# Nanobody design against the molybdopterin synthase sulfur carrier subunit from Planctomycetales

Target sequence: MKITVRIPSVLRSCCGGTTEFSLNATNVNTALERIEQDYPSLYTSICNETGSVRQHINLFVNSGLVCGEDFKRPFQSEDILYIFQAVSGG

Starting nanobody, numbered sequentially rather than by an antibody scheme: DVQLVESGGGLVQAGGSLGLSCAASGTIKNVLQIGWYRQAPGKQREMVATSFVFLRQHYADSAKGRFTISRDNAKNTVYLQMNSLKPEDTAVYYCNYAREISDEIISAYWGQGTQVTVSS

Backbone model:
């Protein structure tokens, strides 16, 4: 499934300054694997050494914060993966 | 800080309906999205229904056509109407707000959860 990845301004230098790019992936987990292959600097900014998303990063698919089982939920056509910085809300 | 309190859970027979509510204890500025998530026994938390404020709603395939997310801004309350309930809908349901603290920095808020049990 071809999806759009939206990059926050603080990480755009990791992708040549682009605000977004497309990639082919079946779910969030495979999207992260493709980012590791194609944009390693972006990957190390959003994931730790064990492949888990860092505490200061929120991933959204469309309007939904990605939690637990959502990492393996299949993408639909025209899905957008957003990368945001996170702050604890309380 | 804002606290979220879910209500409306309970025991219901398969085919039945429940309406869940989520009240926020104060005004949440710059709300980006609202959502309902659930955690079934032996599973991790998953999205059920979400909406960008004043924009398109998104539903898990298991919820499409049966569940509806809505919001009453005047009451500071988010709702999930659940119809045609199935035993596999049994879970703790959590409401979620996300707000933009500053440009591209997101703060997420979670309720304590409300149990929904659907008997066959």
């Amino acid at each position: 499934m071809k999806i759009t990845v939206r990059i926050p301004s603080v990480l755009r230098s990791c992708c040549g300054g682009t605000t977004e790019f497309s990639l082919n992936a079946t779910n969030v987990n495979t999207a992260l694997e493709r980012i590791e292959q194609d944009y390693p600097s972006l990957y190390t900014s959003i994931c730790n050494e064990t492949g888990s998303v860092r505490q200061h990063i929120n991933l959204f698919v469309n309007s939904g914060l990605v939690c637990g089982e959502d990492f393996k939920r299949p993408f639909q056509s025209e899905d957008i993966l957003y990368i945001f910085q996170a702050v604890s809300g309380g | 800080d804002v606290q979220l309190v879910e209500s409306g859970g309970g025991l219901v027979q398969a085919g039945g309906s429940l309406g869940l509510s989520c009240a926020a204890s104060g005004t949440i500025k710059n709300v980006l999205q609202i959502g309902w998530y659930r955690q079934a026994p032996g599973k991790q938390r998953e999205m059920v229904a979400t909406s960008f404020v004043f924009l398109r709603q998104h539903y898990a395939d298991s919820a499409k056509g049966r569940f509806t997310i809505s919001r009453d801004n005047a009451k500071n309350t988010v709702y999930l109407q659940m119809n045609s309930l199935k035993p596999e809908d049994t879970a703790v349901y959590y409401c979620n707000y996300a707000r933009e603290i500053s440009d591209e920095i997101i703060s997420a808020y979670w309720g304590q959860g409300t149990q929904v049990t659907v008997s066959s």

All structures and binding effects here were computed, not measured.

## 1. R56S and I106Q

With R56S and I106Q, the nanobody was predicted to be a far looser partner than the starting design, the first incumbent. No reliable pose emerged. In CDR3, I106 had packed against target F60 and F84, an aromatic patch that probably suits polar glutamine poorly. R56 in CDR2 had only grazed target S63, but neither mutation was isolated.

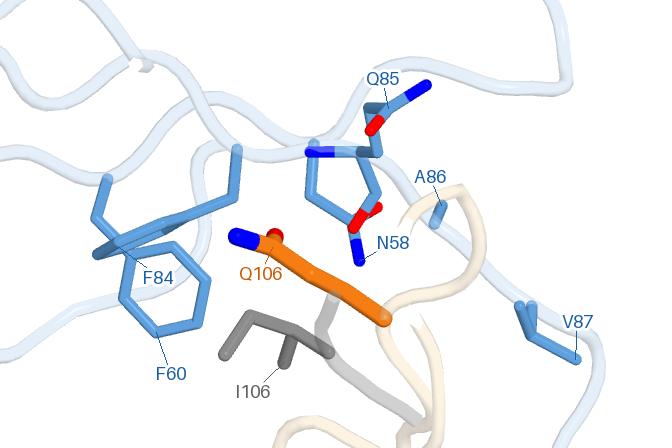
I106Q laid onto the earlier pose near target F60, F84 and Q85, with the old side chain gray, the new one orange and target residues blue. These views use one predicted model apiece and draw its polar contacts as dashes; the text counts only contacts that most of the models share.

## 2. T50L and H58T

Relative to the incumbent, T50L with H58T seemed to strongly disfavor the modelled complex. Both original CDR2 residues had hydrogen-bonded to target S63. Leucine has no hydroxyl and threonine has less reach than histidine, so either mutation could explain why the mutant found no dependable pose.

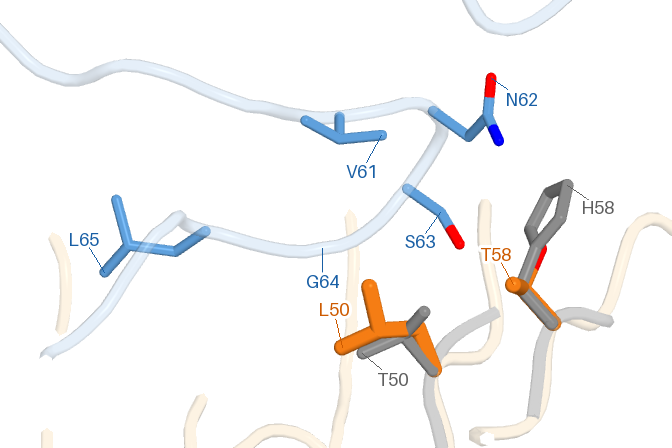
T50L and H58T laid onto the earlier pose beside target N62, S63 and G64.

## 3. Y109Q

Y109Q versus the incumbent: the mutant was predicted to bind far more weakly. Its placement became uncertain, although Y109 in CDR3 had made no steady target contact. The contacts did not explain this; the ring may have supported the loop's shape.

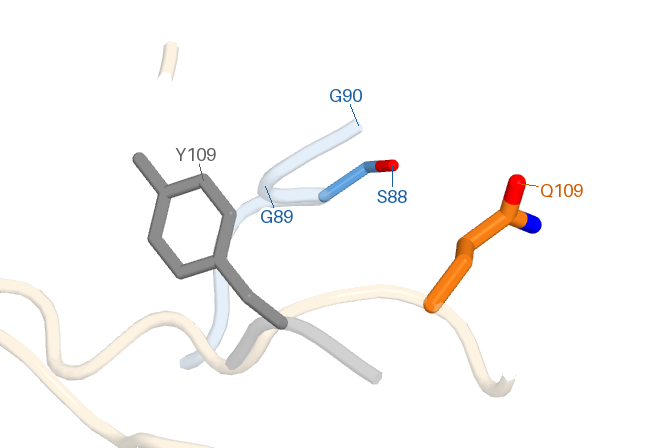
Y109Q laid onto the earlier pose near target S88, G89 and G90.

## 4. S51T, S107N and A108G

The S51T/S107N/A108G mutant showed greatly reduced predicted binding. It could not be placed reliably, yet the original residues had only brushed the target: S51 in CDR2 at S63, and S107 and A108 in CDR3 at V87/S88 and L65, respectively. Glycine may have loosened CDR3, though the contacts gave no clear cause.

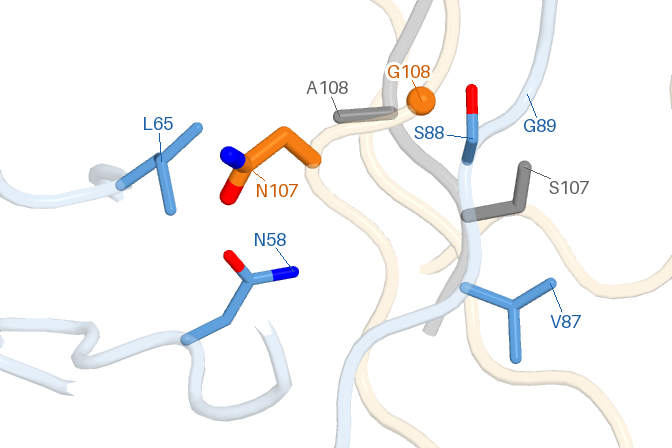
S107N and A108G laid onto the earlier pose near target L65, V87 and S88.

## 5. F52L, A98I and I105V

The F52L/A98I/I105V mutant looked like a large step backward in predicted binding. F52 in CDR2 had rested on target N62 and S63. In CDR3, A98 had met target F60, and I105 target Q85 and V87. All the replacements were hydrophobic, so the lack of a trustworthy pose suggested a problem of shape.

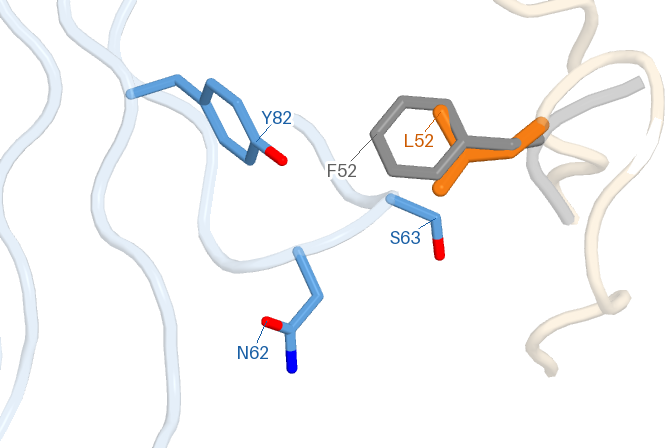
F52L beside target N62, S63 and Y82.

## 6. I105T

With I105T, the nanobody was predicted to be a tighter partner, and it became the incumbent. Threonine kept the packing on target Q85 and traded V87 for A86. Its small, partly polar side chain may suit a place beside glutamine. Elsewhere, binder Q33 left target F60 to pack on G64 and hydrogen-bond to the L65 backbone, while binder T50 switched its bond to the target S63 backbone.

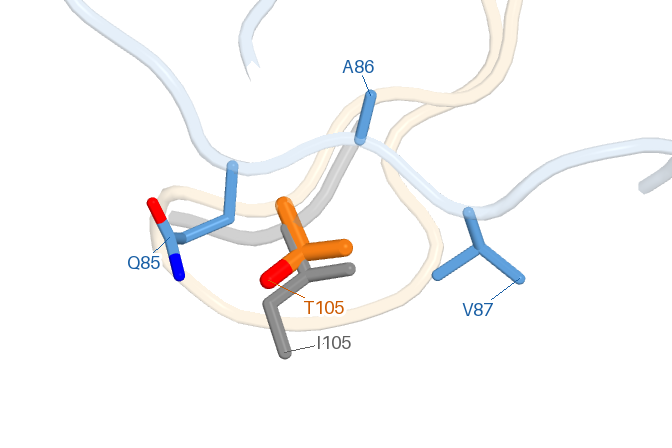
I105T beside target Q85, A86 and V87.

## 7. I106L

Relative to the incumbent, I106L seemed to disfavor the modelled complex, and it was dropped. Leucine still packed on target F60 and F84, but its backbone exchanged a hydrogen bond to target N58 for one to V87. Binder Q33 and T50 reverted to their starting contacts, so the cost may have come from a shift across the interface.

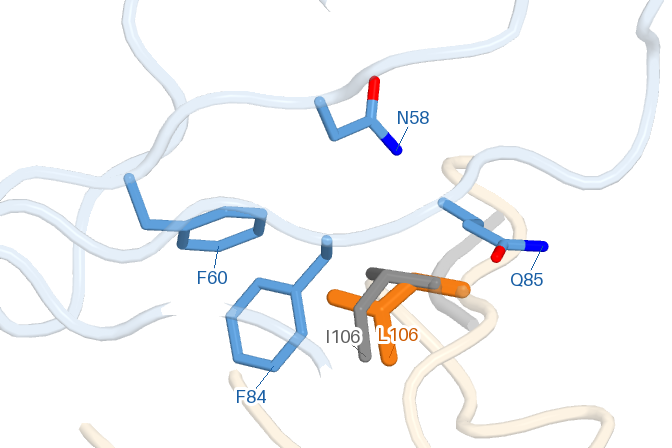
I106L among target N58, F60, F84 and Q85.

## 8. Q33S, I106L and A108V

Q33S/I106L/A108V versus the incumbent: the mutant was predicted to bind far more tightly, and all three mutations were carried forward. In CDR1, S33 hydrogen-bonded to the target S63 backbone, replacing glutamine's contacts with G64 and L65. V108 packed on target L65, which alanine had hardly reached, and binder L32 gained target F84.

L106 made the same contacts as in mutant 7. Since it had lost on its own, the gain probably depended on the compact serine, the larger hydrophobic valine, or both.

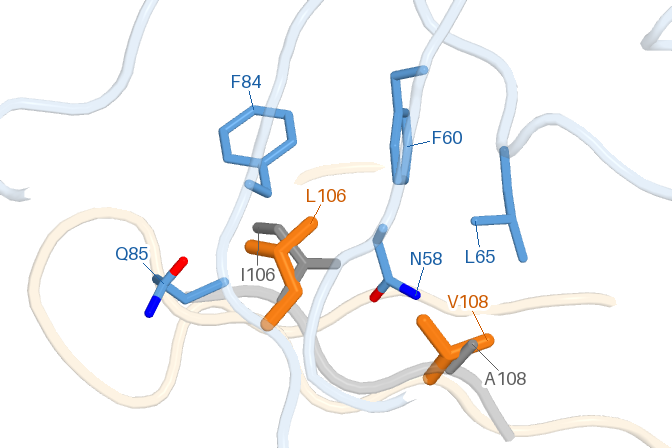
I106L and A108V near target F60, L65 and F84.

## 9. S51P and T105N

The S51P/T105N mutant showed sharply reduced predicted binding. The S51 backbone had hydrogen-bonded to target S63, and proline, which is rigid and lacks an amide hydrogen, lost that bond. Binder T50 and F52 also lost packing, suggesting a distorted CDR2. N105 lay against target V87 instead of Q85 and may have shared the blame.

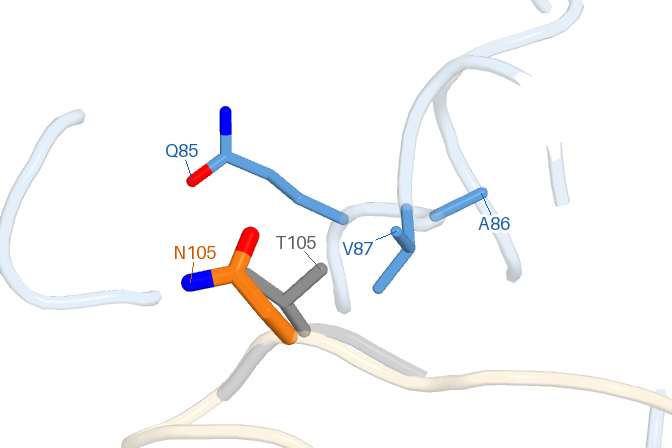
T105N beside target Q85, A86 and V87.

## 10. A98V and I101V

The A98V/I101V mutant looked like a wash in predicted binding, so the incumbent stayed. V98 packed on target F60 as alanine had. Shortening I101 in CDR3 nearly removed its contact with target V87, but binder T105 picked that residue up, perhaps compensating.

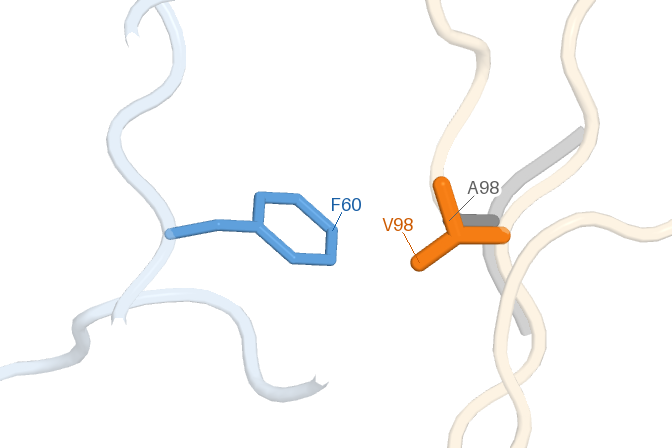
A98V against target F60.

## 11. I34M, H58N and E104D

With I34M, H58N and E104D, the nanobody was predicted to be a looser partner. Neither residue at 34 in CDR1 made steady target contact. Binder N58 only skimmed target V61 to G64, where histidine had packed on N62. In CDR3, the shorter D104 kept the salt bridge to target R12 but lost a hydrogen bond to S9. Binder S51 and V108 also lost contacts, leaving several possible causes.

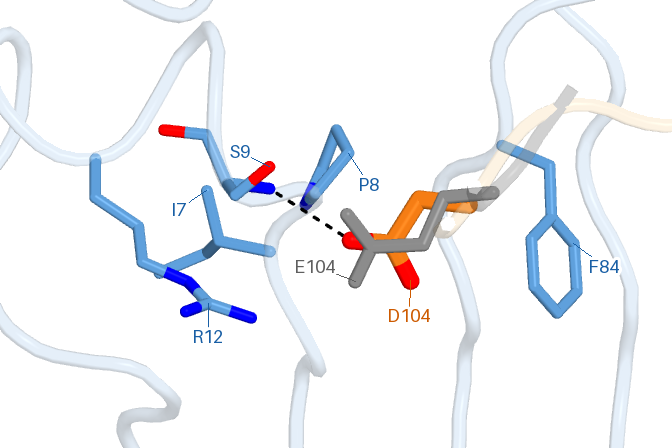
E104D near target P8, S9 and R12.

## 12. E100Y

Relative to the incumbent, E100Y seemed to leave the modelled complex about as favorable, and it was not kept. E100 in CDR3 had no steady contact, and tyrosine merely grazed target F84, probably too lightly for its ring to matter. Binder E104 added packing on target S9 without evident benefit.

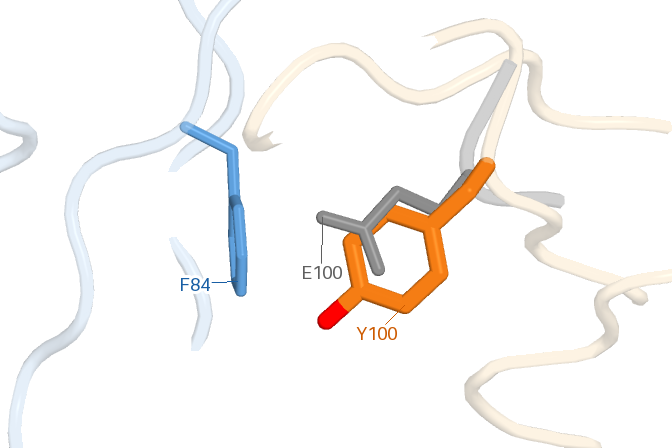
E100Y near target F84.

## 13. F52A and H58N

F52A/H58N versus the incumbent: the mutant was predicted to bind more tightly, and it took over. Alanine gave up the ring's packing on target N62, S63 and Y82, while binder L55 gained contact with N62 and S63. Binder N58 now hydrogen-bonded to target N62 and the V61 backbone, although binder S51 and D61 lost hydrogen bonds.

Asparagine had not formed these bonds in mutant 11, which retained F52. Removing the ring may therefore have let CDR2 settle against this polar loop.

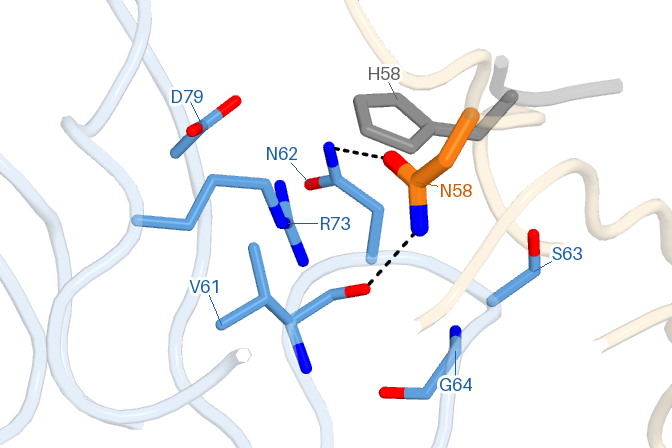
H58N beside target V61, N62 and S63.

## 14. L55T and S107Y

The L55T/S107Y mutant showed greatly reduced predicted binding. T55 stayed on target N62 and S63 but lost leucine's hydrophobic contact with Y82, and binder R56 lost contacts with N62 and S63. Y107 packed on target V87, which serine had only brushed. A disturbed CDR2 was a plausible cause, though the added tyrosine bulk could also have hurt.

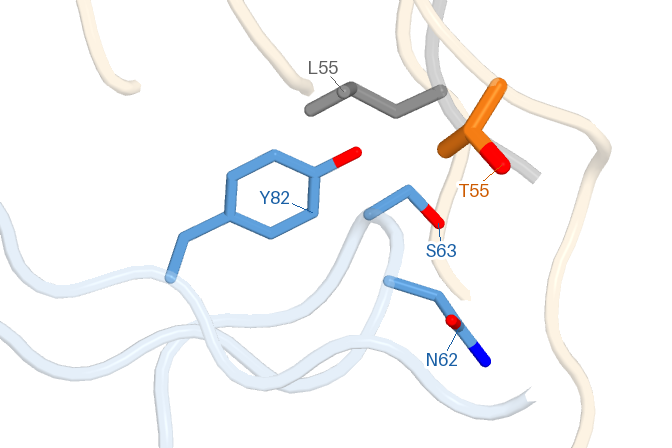
L55T near target N62, S63 and Y82.

## 15. R56S, T105V and L106V

The R56S/T105V/L106V mutant looked like a step backward in predicted binding. In the incumbent, R56 formed a salt bridge with target D79 and hydrogen bonds to S63 and the S77 and E78 backbones. Serine lost these, and binder L55 and N58 lost contacts too.

V105 added packing on target V87, while V106 kept F60 and F84 but moved a backbone bond from V87 to target N58. Losing the long, positive arginine seemed the likeliest cost.

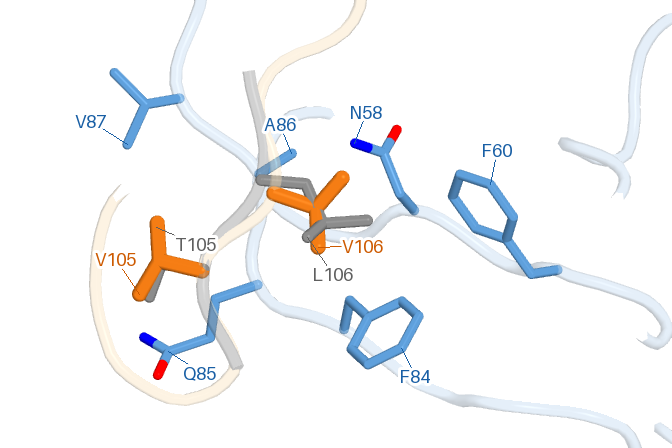
L106V and T105V near target F60, F84, Q85 and V87.

## 16. S33Y and E104L

With S33Y and E104L, the nanobody was predicted to be a far looser partner. No credible pose remained. Tyrosine probably crowded the place where serine had bonded to the target S63 backbone. Leucine could reproduce neither glutamate's salt bridge to target R12 nor its side-chain bonding to S9. Either mutation might have sufficed.

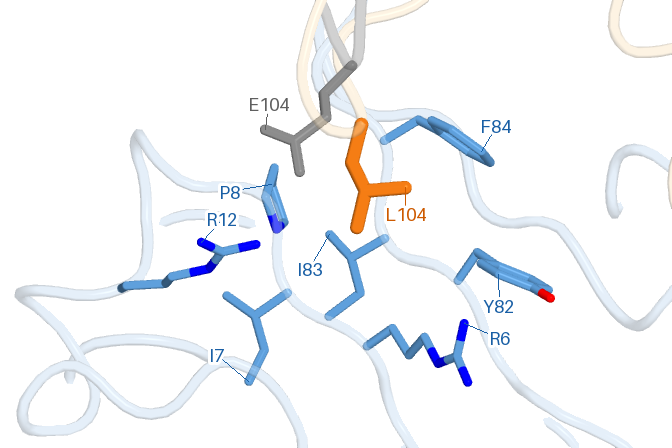
E104L near target P8, R12 and F84.

## 17. L32F, N58T and E104D

Relative to the incumbent, L32F/N58T/E104D seemed to disfavor the modelled complex. F32 in CDR1 extended leucine's packing on target F84 to F60 and Y82. However, T58 lost the hydrogen bonds to target V61 and N62, and D104 kept its bonds to S9 but lost the R12 salt bridge. Binder L55 and R56 also lost contacts. Together, these losses apparently outweighed the added aromatic packing.

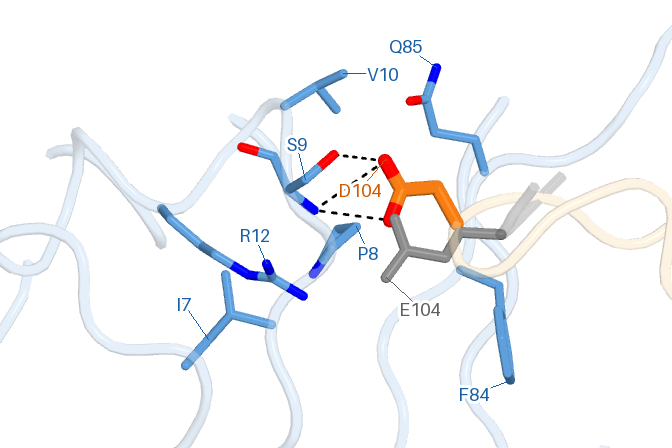
E104D near target S9, R12 and Q85.

## 18. L55G and E104D

L55G/E104D versus the incumbent: the mutant was predicted to bind more weakly. Glycine abandoned the packing on target N62, S63 and Y82, and binder L32 and R56 lost contacts as well. D104 held target R12 but dropped a hydrogen bond to S9. Across its three mutants, aspartate never kept all of glutamate's contacts, suggesting it was too short, though it was never tested alone.

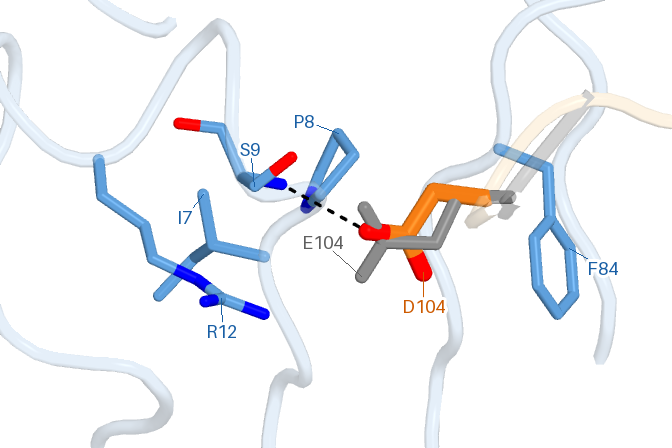
E104D beside target P8, S9 and R12.

## What the target wants from a binder

The best design was mutant 13, carrying Q33S, F52A, H58N, I105T, I106L and A108V. It had a confidently modelled interface and far better predicted binding than the start.

Final sequence: DVQLVESGGGLVQAGGSLGLSCAASGTIKNVLSIGWYRQAPGKQREMVATSAVFLRQNYADSAKGRFTISRDNAKNTVYLQMNSLKPEDTAVYYCNYAREISDETLSVYWGQGTQVTVSS

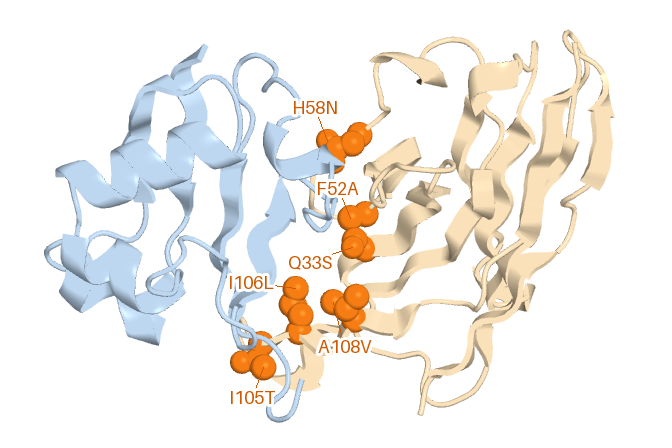
The final complex, with the target pale blue, the binder pale orange and side chains that differ from the start as orange spheres.

In CDR3, the predictions favored a long acidic side chain at 104 for target S9 and R12, a small polar threonine at 105, and backbone pairing with target Q85 and V87. Hydrophobic residues at binder 32, 98, 106 and 108 covered target F60, F84 and L65, although leucine at 106 was favored only in combination.

Around the target's N62/S63 loop, they favored small residues at binder 33 and 52, hydrogen-bonding T50 and N58, hydrophobic L55 reaching target Y82, and positive R56 reaching target D79. Framework Y37 and W110 packed on target L65 and C67, and binder residues 43 to 47 lay along target G68 to R73, but none of these was varied.

The predictions argued against replacing binder Y109 with glutamine, despite its lack of steady contact. With less certainty, since these mutations came in groups, they also disfavored bulk at 33, proline at 51, shortening 55 or 56, shortening or neutralizing 104, and a polar side chain at 106.